# Side-chain swaps in a minibinder against the Marthavirus ssDNA binding protein

The starting design was a helical minibinder of 72 residues, modelled with its first and third helices against the single-stranded DNA binding protein of Marthavirus.

Target sequence: MLTQAQAVEQAKAELGKDWDERRGTFDVAIELEDDQDFVVIAGAREWLVDQNLDYATYDDSFYWMDKRSGELREGSQMNEPDITKMSKTRRIDGKPTDFDESDDEE

Starting design: PPPPESEEDFVRQMLAAYVVDFLRLYGLDPASEDAIAASLAKVRADPELNSKYERYMNFPEKYYRFRYRVRR

Backbone model:
Amino acid sequence: MLTQAQAVEQAKAELGKDWDERRGTFDVAIELEDDQDFVVIAGAREWLVDQNLDYATYDDSFYWMDKRSGELREGSQMNEPDITKMSKTRRIDGKPTDFDESDDEE
Amino acid sequence: PPPPESEEDFVRQMLAAYVVDFLRLYGLDPASEDAIAASLAKVRADPELNSKYERYMNFPEKYYRFRYRVRR
Repeated sequence: MLTQAQAVEQAKAELGKDWDERRGTFDVAIELEDDQDFVVIAGAREWLVDQNLDYATYDDSFYWMDKRSGELREGSQMNEPDITKMSKTRRIDGKPTDFDESDDEE
Repeated sequence: PPPPESEEDFVRQMLAAYVVDFLRLYGLDPASEDAIAASLAKVRADPELNSKYERYMNFPEKYYRFRYRVRR
């Protein structure tokens, strides 16, 4: 299986091919996983890491990366199975997610 | 649209765009503020559709708070 670091390098190589440098500096973030896949976010480092509002976007795609093969497939918030799968992911650093902290008051 | 002035403004812009996307996905009219309000009233009145809406809208806000605010 790929490590997180291997997944980052492979995702950067594949997803960065069509990057428009006017959007900022290309980078990826991999912070969530389930047993089969990593969740990959690709975009501007200035937003993903630095949280610079001049680079803020909300229409970025996310991807599932198969942990065994490194194969990427695009996910969508418009696809209910992807929403369900994402809600069951966990942080790679082992800390709880907001998905697990849903308030019963809702 | 102007760039966001704050994180709160970014979240408002993001959620507003996601409302439009949701309405389009389910064949409802997002063409104006009045149309959006009427369409959302239809969503809220249908328990199955409302459940989908809440899951759909809750995910990007929770993901944003996790991904971008936790790292701050």

On binder helix 1, Phe10, Gln13, Met14 and Ala17 gathered around target Tyr58, while Tyr18, Asp21 and Leu25 lay along target Gln77 and Met78. Helix 3 placed aromatic side chains against target residues including Leu32, Trp47, Met86 and Phe99. Salt bridges flanked that stretch, from binder Lys52 to target Glu80 and from binder Arg67 and Arg71 to target Glu31.

All structures and binding outcomes here are computed predictions, untested by experiment. Each variant was made from the best design up to that point, called the working design.

1. Against the starting design, Lys62Leu was predicted to make a poorer binder. On helix 3, the lysine had rested against target Asp98 and Phe99 and hydrogen-bonded to target Ser102 and the Asp98 backbone. The variant could not be placed reliably. Leucine has no amino group to donate those bonds, which may explain the loss, and Lys62 stayed.

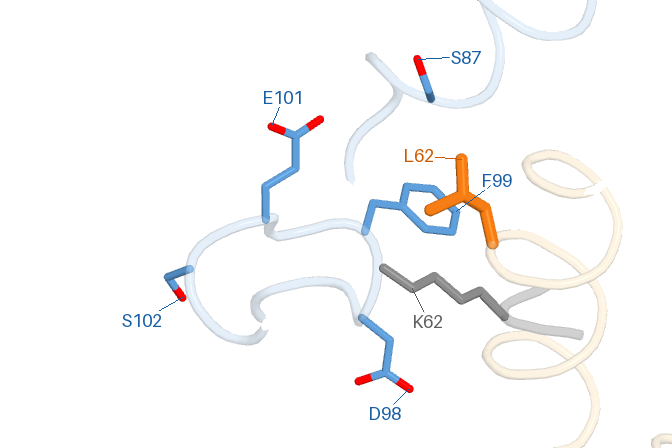
Lys62Leu, with the old side chain in gray, the new one in orange, and target residues including Asp98, Phe99 and Ser102 in blue. Each close-up shows one of several predicted models, with close polar atoms joined by dashes; some don't hold up in repeat predictions, and the text doesn't count them.

2. With Phe10Tyr in place, predicted binding was stronger than for the starting design. This helix 1 ring kept its packing against target Trp47, Ala56, Thr57 and Tyr58 and added a hydrogen bond to the Thr57 backbone. The hydroxyl probably helped by supplying a polar contact without sacrificing the aromatic fit, although hydrogen bonds also appeared elsewhere. Tyr10 entered the working design.

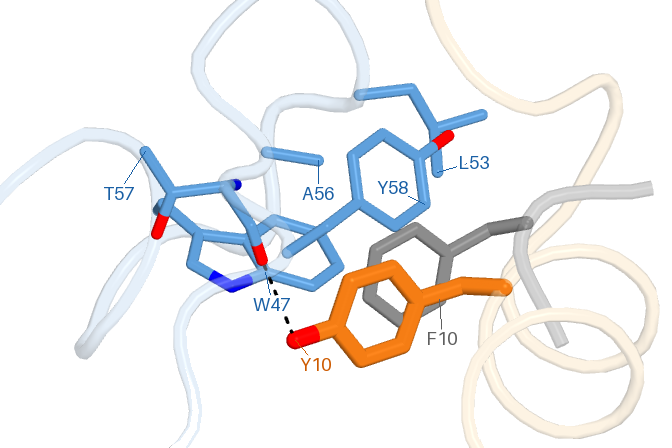
Phe10Tyr beside target Trp47, Ala56, Thr57 and Tyr58.

3. Modelled binding with Tyr63Glu worsened sharply. The helix 3 tyrosine had lain against target Leu32, Gln77 and Met86, and no dependable arrangement emerged with glutamate. A shorter, charged side chain presumably suits this largely nonpolar patch poorly. The swap was dropped.

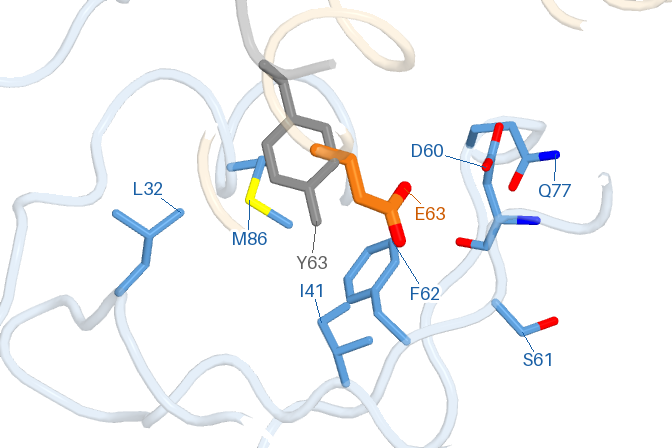
Tyr63Glu among target residues including Leu32, Ile41, Gln77 and Met86.

4. The model indicated that Tyr10Phe + Tyr18Pro + Lys62Arg + Tyr63Phe greatly weakened the interface. Binder Tyr10, Tyr18 and Lys62 had all hydrogen-bonded to the target backbone, and Tyr63 had supplied packing. The variant's own contacts were uncertain. Proline inside helix 1 is a plausible culprit because it interrupts helical hydrogen bonding, but the swaps were not separated. None was kept.

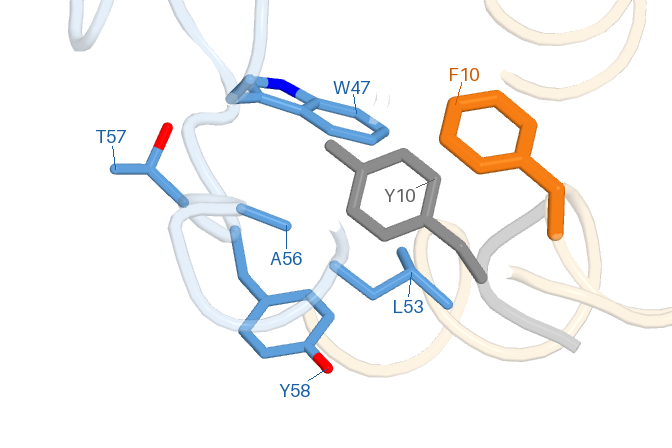
The Tyr10Phe swap with target Trp47, Leu53, Thr57 and Tyr58.

5. The Ser6Thr variant's engagement with the target was predicted to fade. In the loop before helix 1, either residue only grazed target Leu53, so the local contact does not explain the result. Farther away, binder Tyr18 lost its bond to the target Gln77 backbone and its packing on target Met78, suggesting an indirect effect. Ser6 remained.

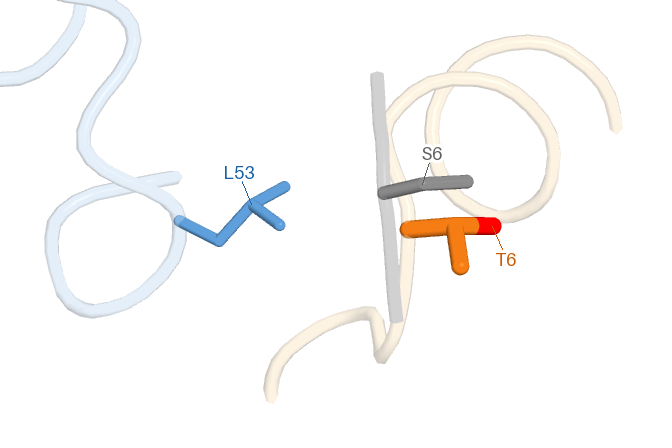
Ser6Thr near target Leu53.

6. Phe59Leu was classed as reducing predicted affinity. From helix 3, leucine reached the same target residues as phenylalanine: Ile83, Met86, Ser87 and Phe99. The smaller side chain may have filled this mostly hydrophobic site less well, and neighboring binder Asn58 lost its hydrogen bonds to the target backbone. The working design kept Phe59.

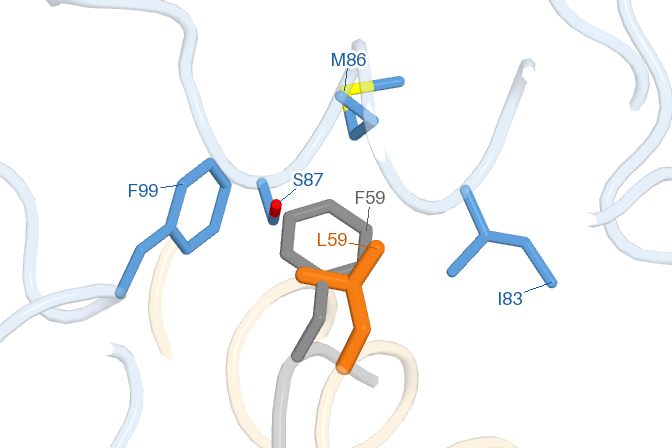
Phe59Leu with target Ile83, Met86, Ser87 and Phe99.

7. Against the working design, Ser6Glu was predicted to leave a far poorer binder, and it was discarded. The variant had no trustworthy placement, which serine's faint contact with target Leu53 cannot explain. Serine often caps the start of a helix, so a structural role, partly met by threonine and poorly by glutamate, would fit both swaps.

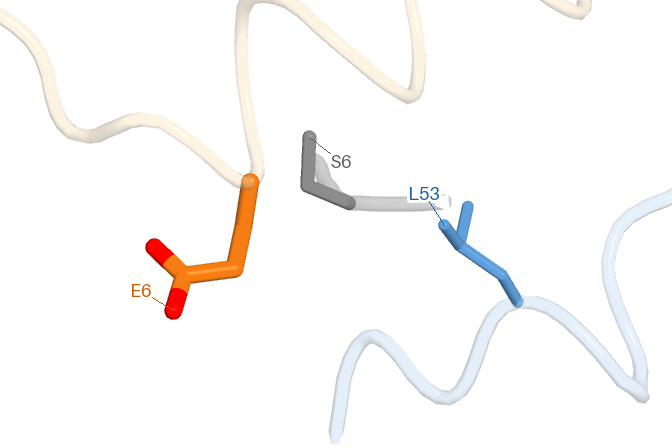
Ser6Glu alongside target Leu53.

8. With Phe59Tyr in place, computed binding was weaker than for the working design. The binder shifted, and the ring kept target Met86 but lost target Ile83, Ser87 and Phe99. Together with the leucine result, this suggests a site that prefers a full aromatic ring without a polar tip. Phe59 again stayed.

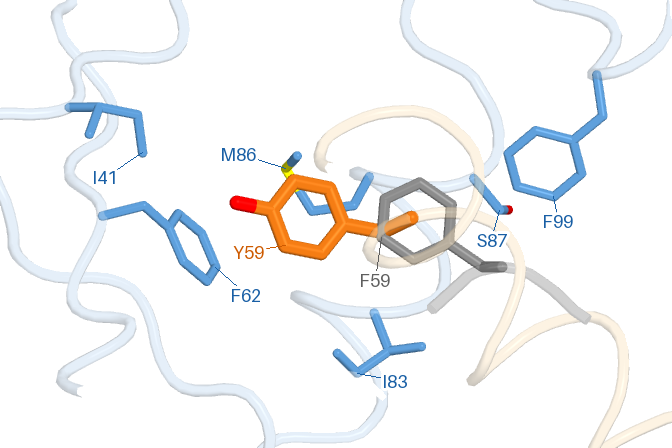
Phe59Tyr amid target residues including Ile83, Met86 and Phe99.

9. Predicted binding with Met14Tyr worsened. The helix 1 methionine had leaned on target Tyr58. Tyrosine kept that contact, reached target Asp60 and hydrogen-bonded to the backbone of target Tyr58 and Asp59. These added contacts do not account for the decline, though a rigid ring may fit less comfortably than flexible methionine. Met14 was retained.

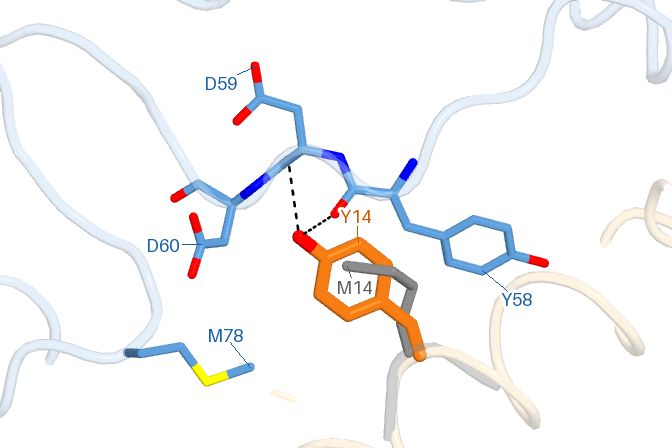
Met14Tyr with target Tyr58, Asp59, Asp60 and Met78.

10. According to the model, Arg69Gln severely weakened the interface. Late in helix 3, the arginine had hydrogen-bonded to target Gln51, and without it the binder's position became uncertain. Glutamine can also form hydrogen bonds, so arginine's reach or charge may have been what mattered. Arg69 stayed.

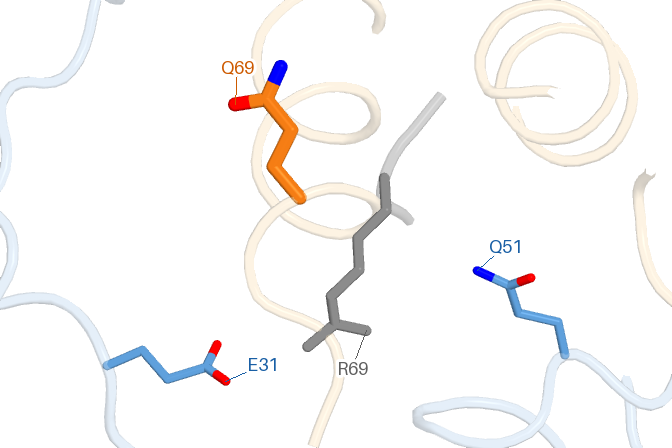
Arg69Gln near target Glu31 and Gln51.

11. The Pro60Ser variant's engagement with the target was predicted to intensify. Proline had made no consistent contact, whereas serine hydrogen-bonded to target Gln77. The binder shifted, gaining a salt bridge from its Lys52 to target Glu80 while losing some packing on target Trp47 and Leu53. The new bonds, or relief of proline's constraint on helix 3, could explain the gain. Ser60 was carried forward.

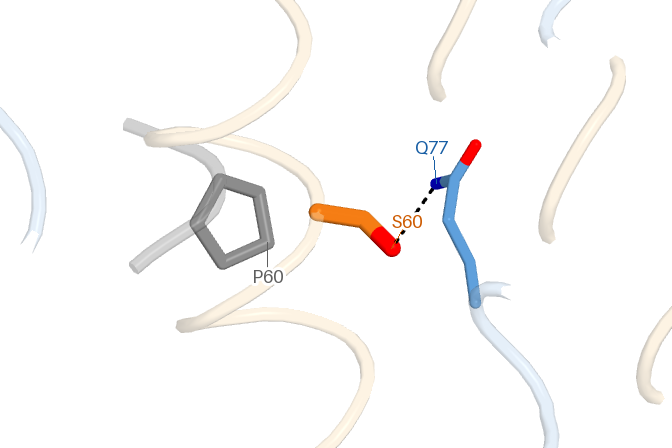
Pro60Ser beside target Gln77.

12. Arg55Val was classed as greatly reducing predicted affinity. The helix 3 arginine had formed a salt bridge with target Glu80 and a hydrogen bond with target Thr84. Valine, short and uncharged, found no lasting partner, and binder Ser60 also lost its bond to target Gln77. This site appeared to need a long, positive side chain, and Arg55 remained.

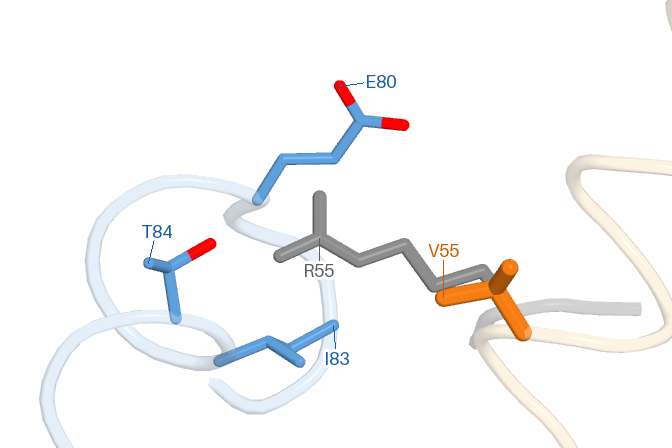
Arg55Val with target Glu80, Ile83 and Thr84.

13. Against the working design, Tyr18Val + Ser51Arg + Tyr56Val + Arg72Gln was predicted to give a better binder. On helix 1, Val18 only brushed target Gln77 and Met78, where tyrosine had packed and hydrogen-bonded. On helix 3, Val56 kept target Met78 but lost Glu80 and Ile83. Binder position 51, previously without a steady partner, took over the salt bridge to target Glu80 from binder Lys52. At the binder's end, Arg72 had paired with target Glu9 and Asp27 but sat near the target's positive Lys12 and Arg45; Gln72 instead hydrogen-bonded to target Gln51. Better charge placement may have helped, but no single swap can be credited. All four were kept.

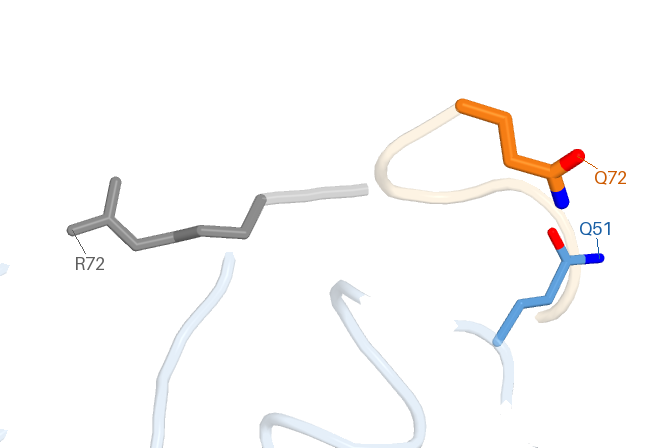
Arg72Gln near target Gln51, with the old binder laid onto the new pose.

14. With Arg67Gln in place, modelled binding was stronger than for the working design. The helix 3 arginine had pressed against target Ile41 and Asp60 and bonded to the backbone of target Ala42 and Ser61. Glutamine merely skimmed target Ile41 and Trp47. Meanwhile binder Ala17, Val18 and Asp21 gained contacts with target Tyr58, so removing the long side chain may have let helix 1 settle better. Gln67 joined the working design.

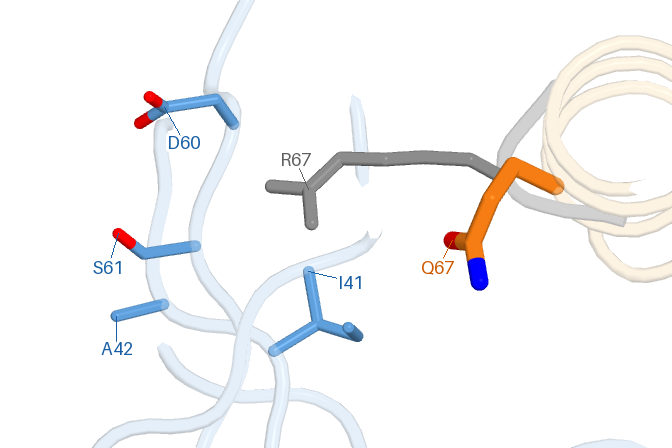
Arg67Gln with target Ile41, Ala42, Asp60 and Ser61.

15. Predicted binding with Glu5Asp held about level. In the binder's opening loop, both residues made only glancing contact with target Leu53. Shortening a peripheral side chain while keeping its charge apparently mattered little, and the working design retained Glu5.

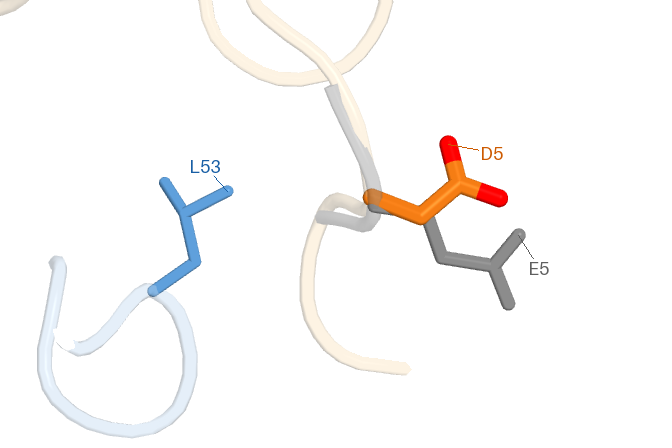
Glu5Asp near target Leu53.

16. The model indicated that Arg71Thr greatly weakened the interface. At the end of helix 3, arginine had formed a salt bridge with target Glu31 and lain against target Trp47 and Leu48. Threonine touched only target Gln51. Losing both charge pairing and packing probably caused the drop, and Arg71 stayed.

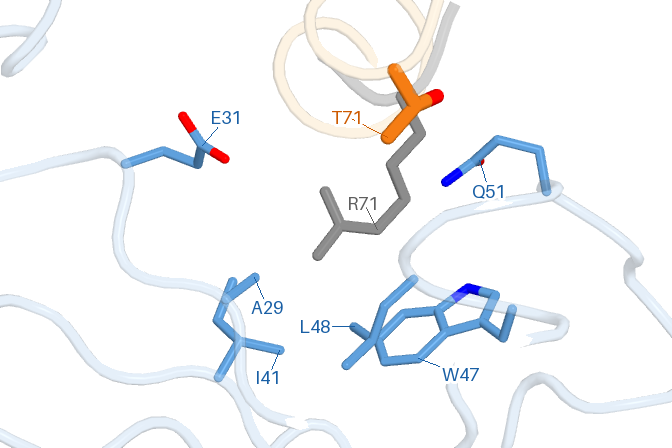
Arg71Thr among target residues including Glu31, Trp47, Leu48 and Gln51.

17. The Tyr63Phe variant's engagement with the target was expected to remain roughly steady. By now the tyrosine only lightly touched target Ile41, Phe62, Gln77, Met86 and Phe99, while phenylalanine packed against target Ile41. Set beside the glutamate result, this suggests that the ring mattered more than its hydroxyl. The working design kept Tyr63.

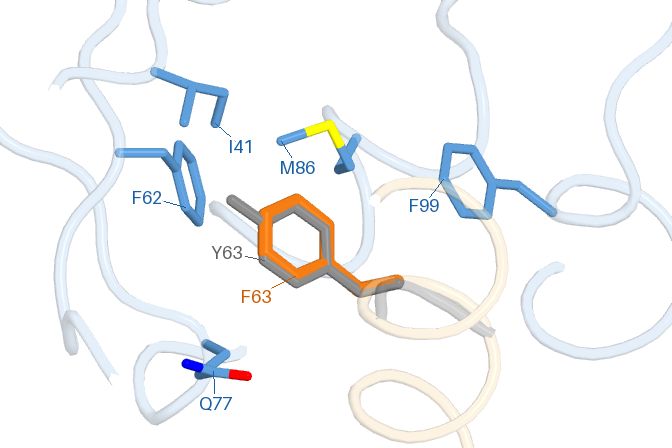
Tyr63Phe with target Ile41, Phe62, Gln77, Met86 and Phe99.

The best design overall was variant 14, carrying Phe10Tyr + Tyr18Val + Ser51Arg + Tyr56Val + Pro60Ser + Arg67Gln + Arg72Gln. It was predicted to bind far better than the start, and its interface was modelled with confidence.

Final design: PPPPESEEDYVRQMLAAVVVDFLRLYGLDPASEDAIAASLAKVRADPELNRKYERVMNFSEKYYRFQYRVRQ

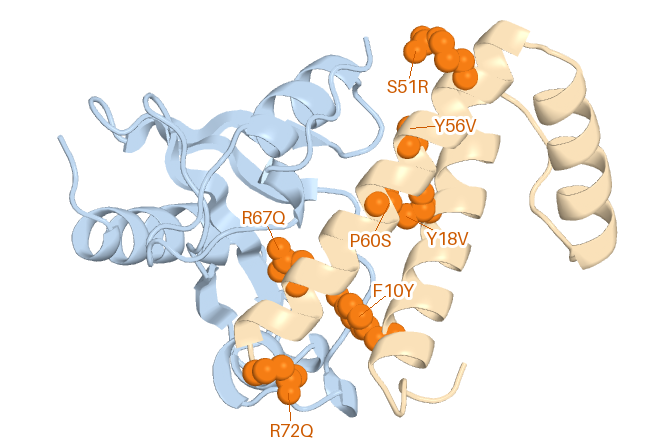
The whole final complex, with the target pale blue, the binder pale orange and the side chains that differ from the start as orange spheres.

Against this target, the predictions favored hydrophobic packing flanked by positive charges. On binder helix 1, that meant tyrosine at 10 against target Trp47, Leu53 and Ala56, and methionine at 14 against target Tyr58. On helix 3, it meant phenylalanine at 59 against target Ile83, Met86 and Phe99, and an aromatic ring at 63. Binder arginines at 55 and 71 met target Glu80 and Glu31, respectively. The predictions also preferred serine at binder positions 6 and 60, glutamine at 67 and arginine at 69, although none made a firm contact in the final complex. Binder Val18, Arg51, Val56 and Gln72 were supported only as a group.

The predictions argued against short, neutral replacements for binder Arg55, Arg69 or Arg71, and against leucine for Lys62, which finally paired with target Asp103. They also disfavored glutamate at binder position 63, threonine or glutamate at 6, tyrosine at 14, and leucine or tyrosine at 59.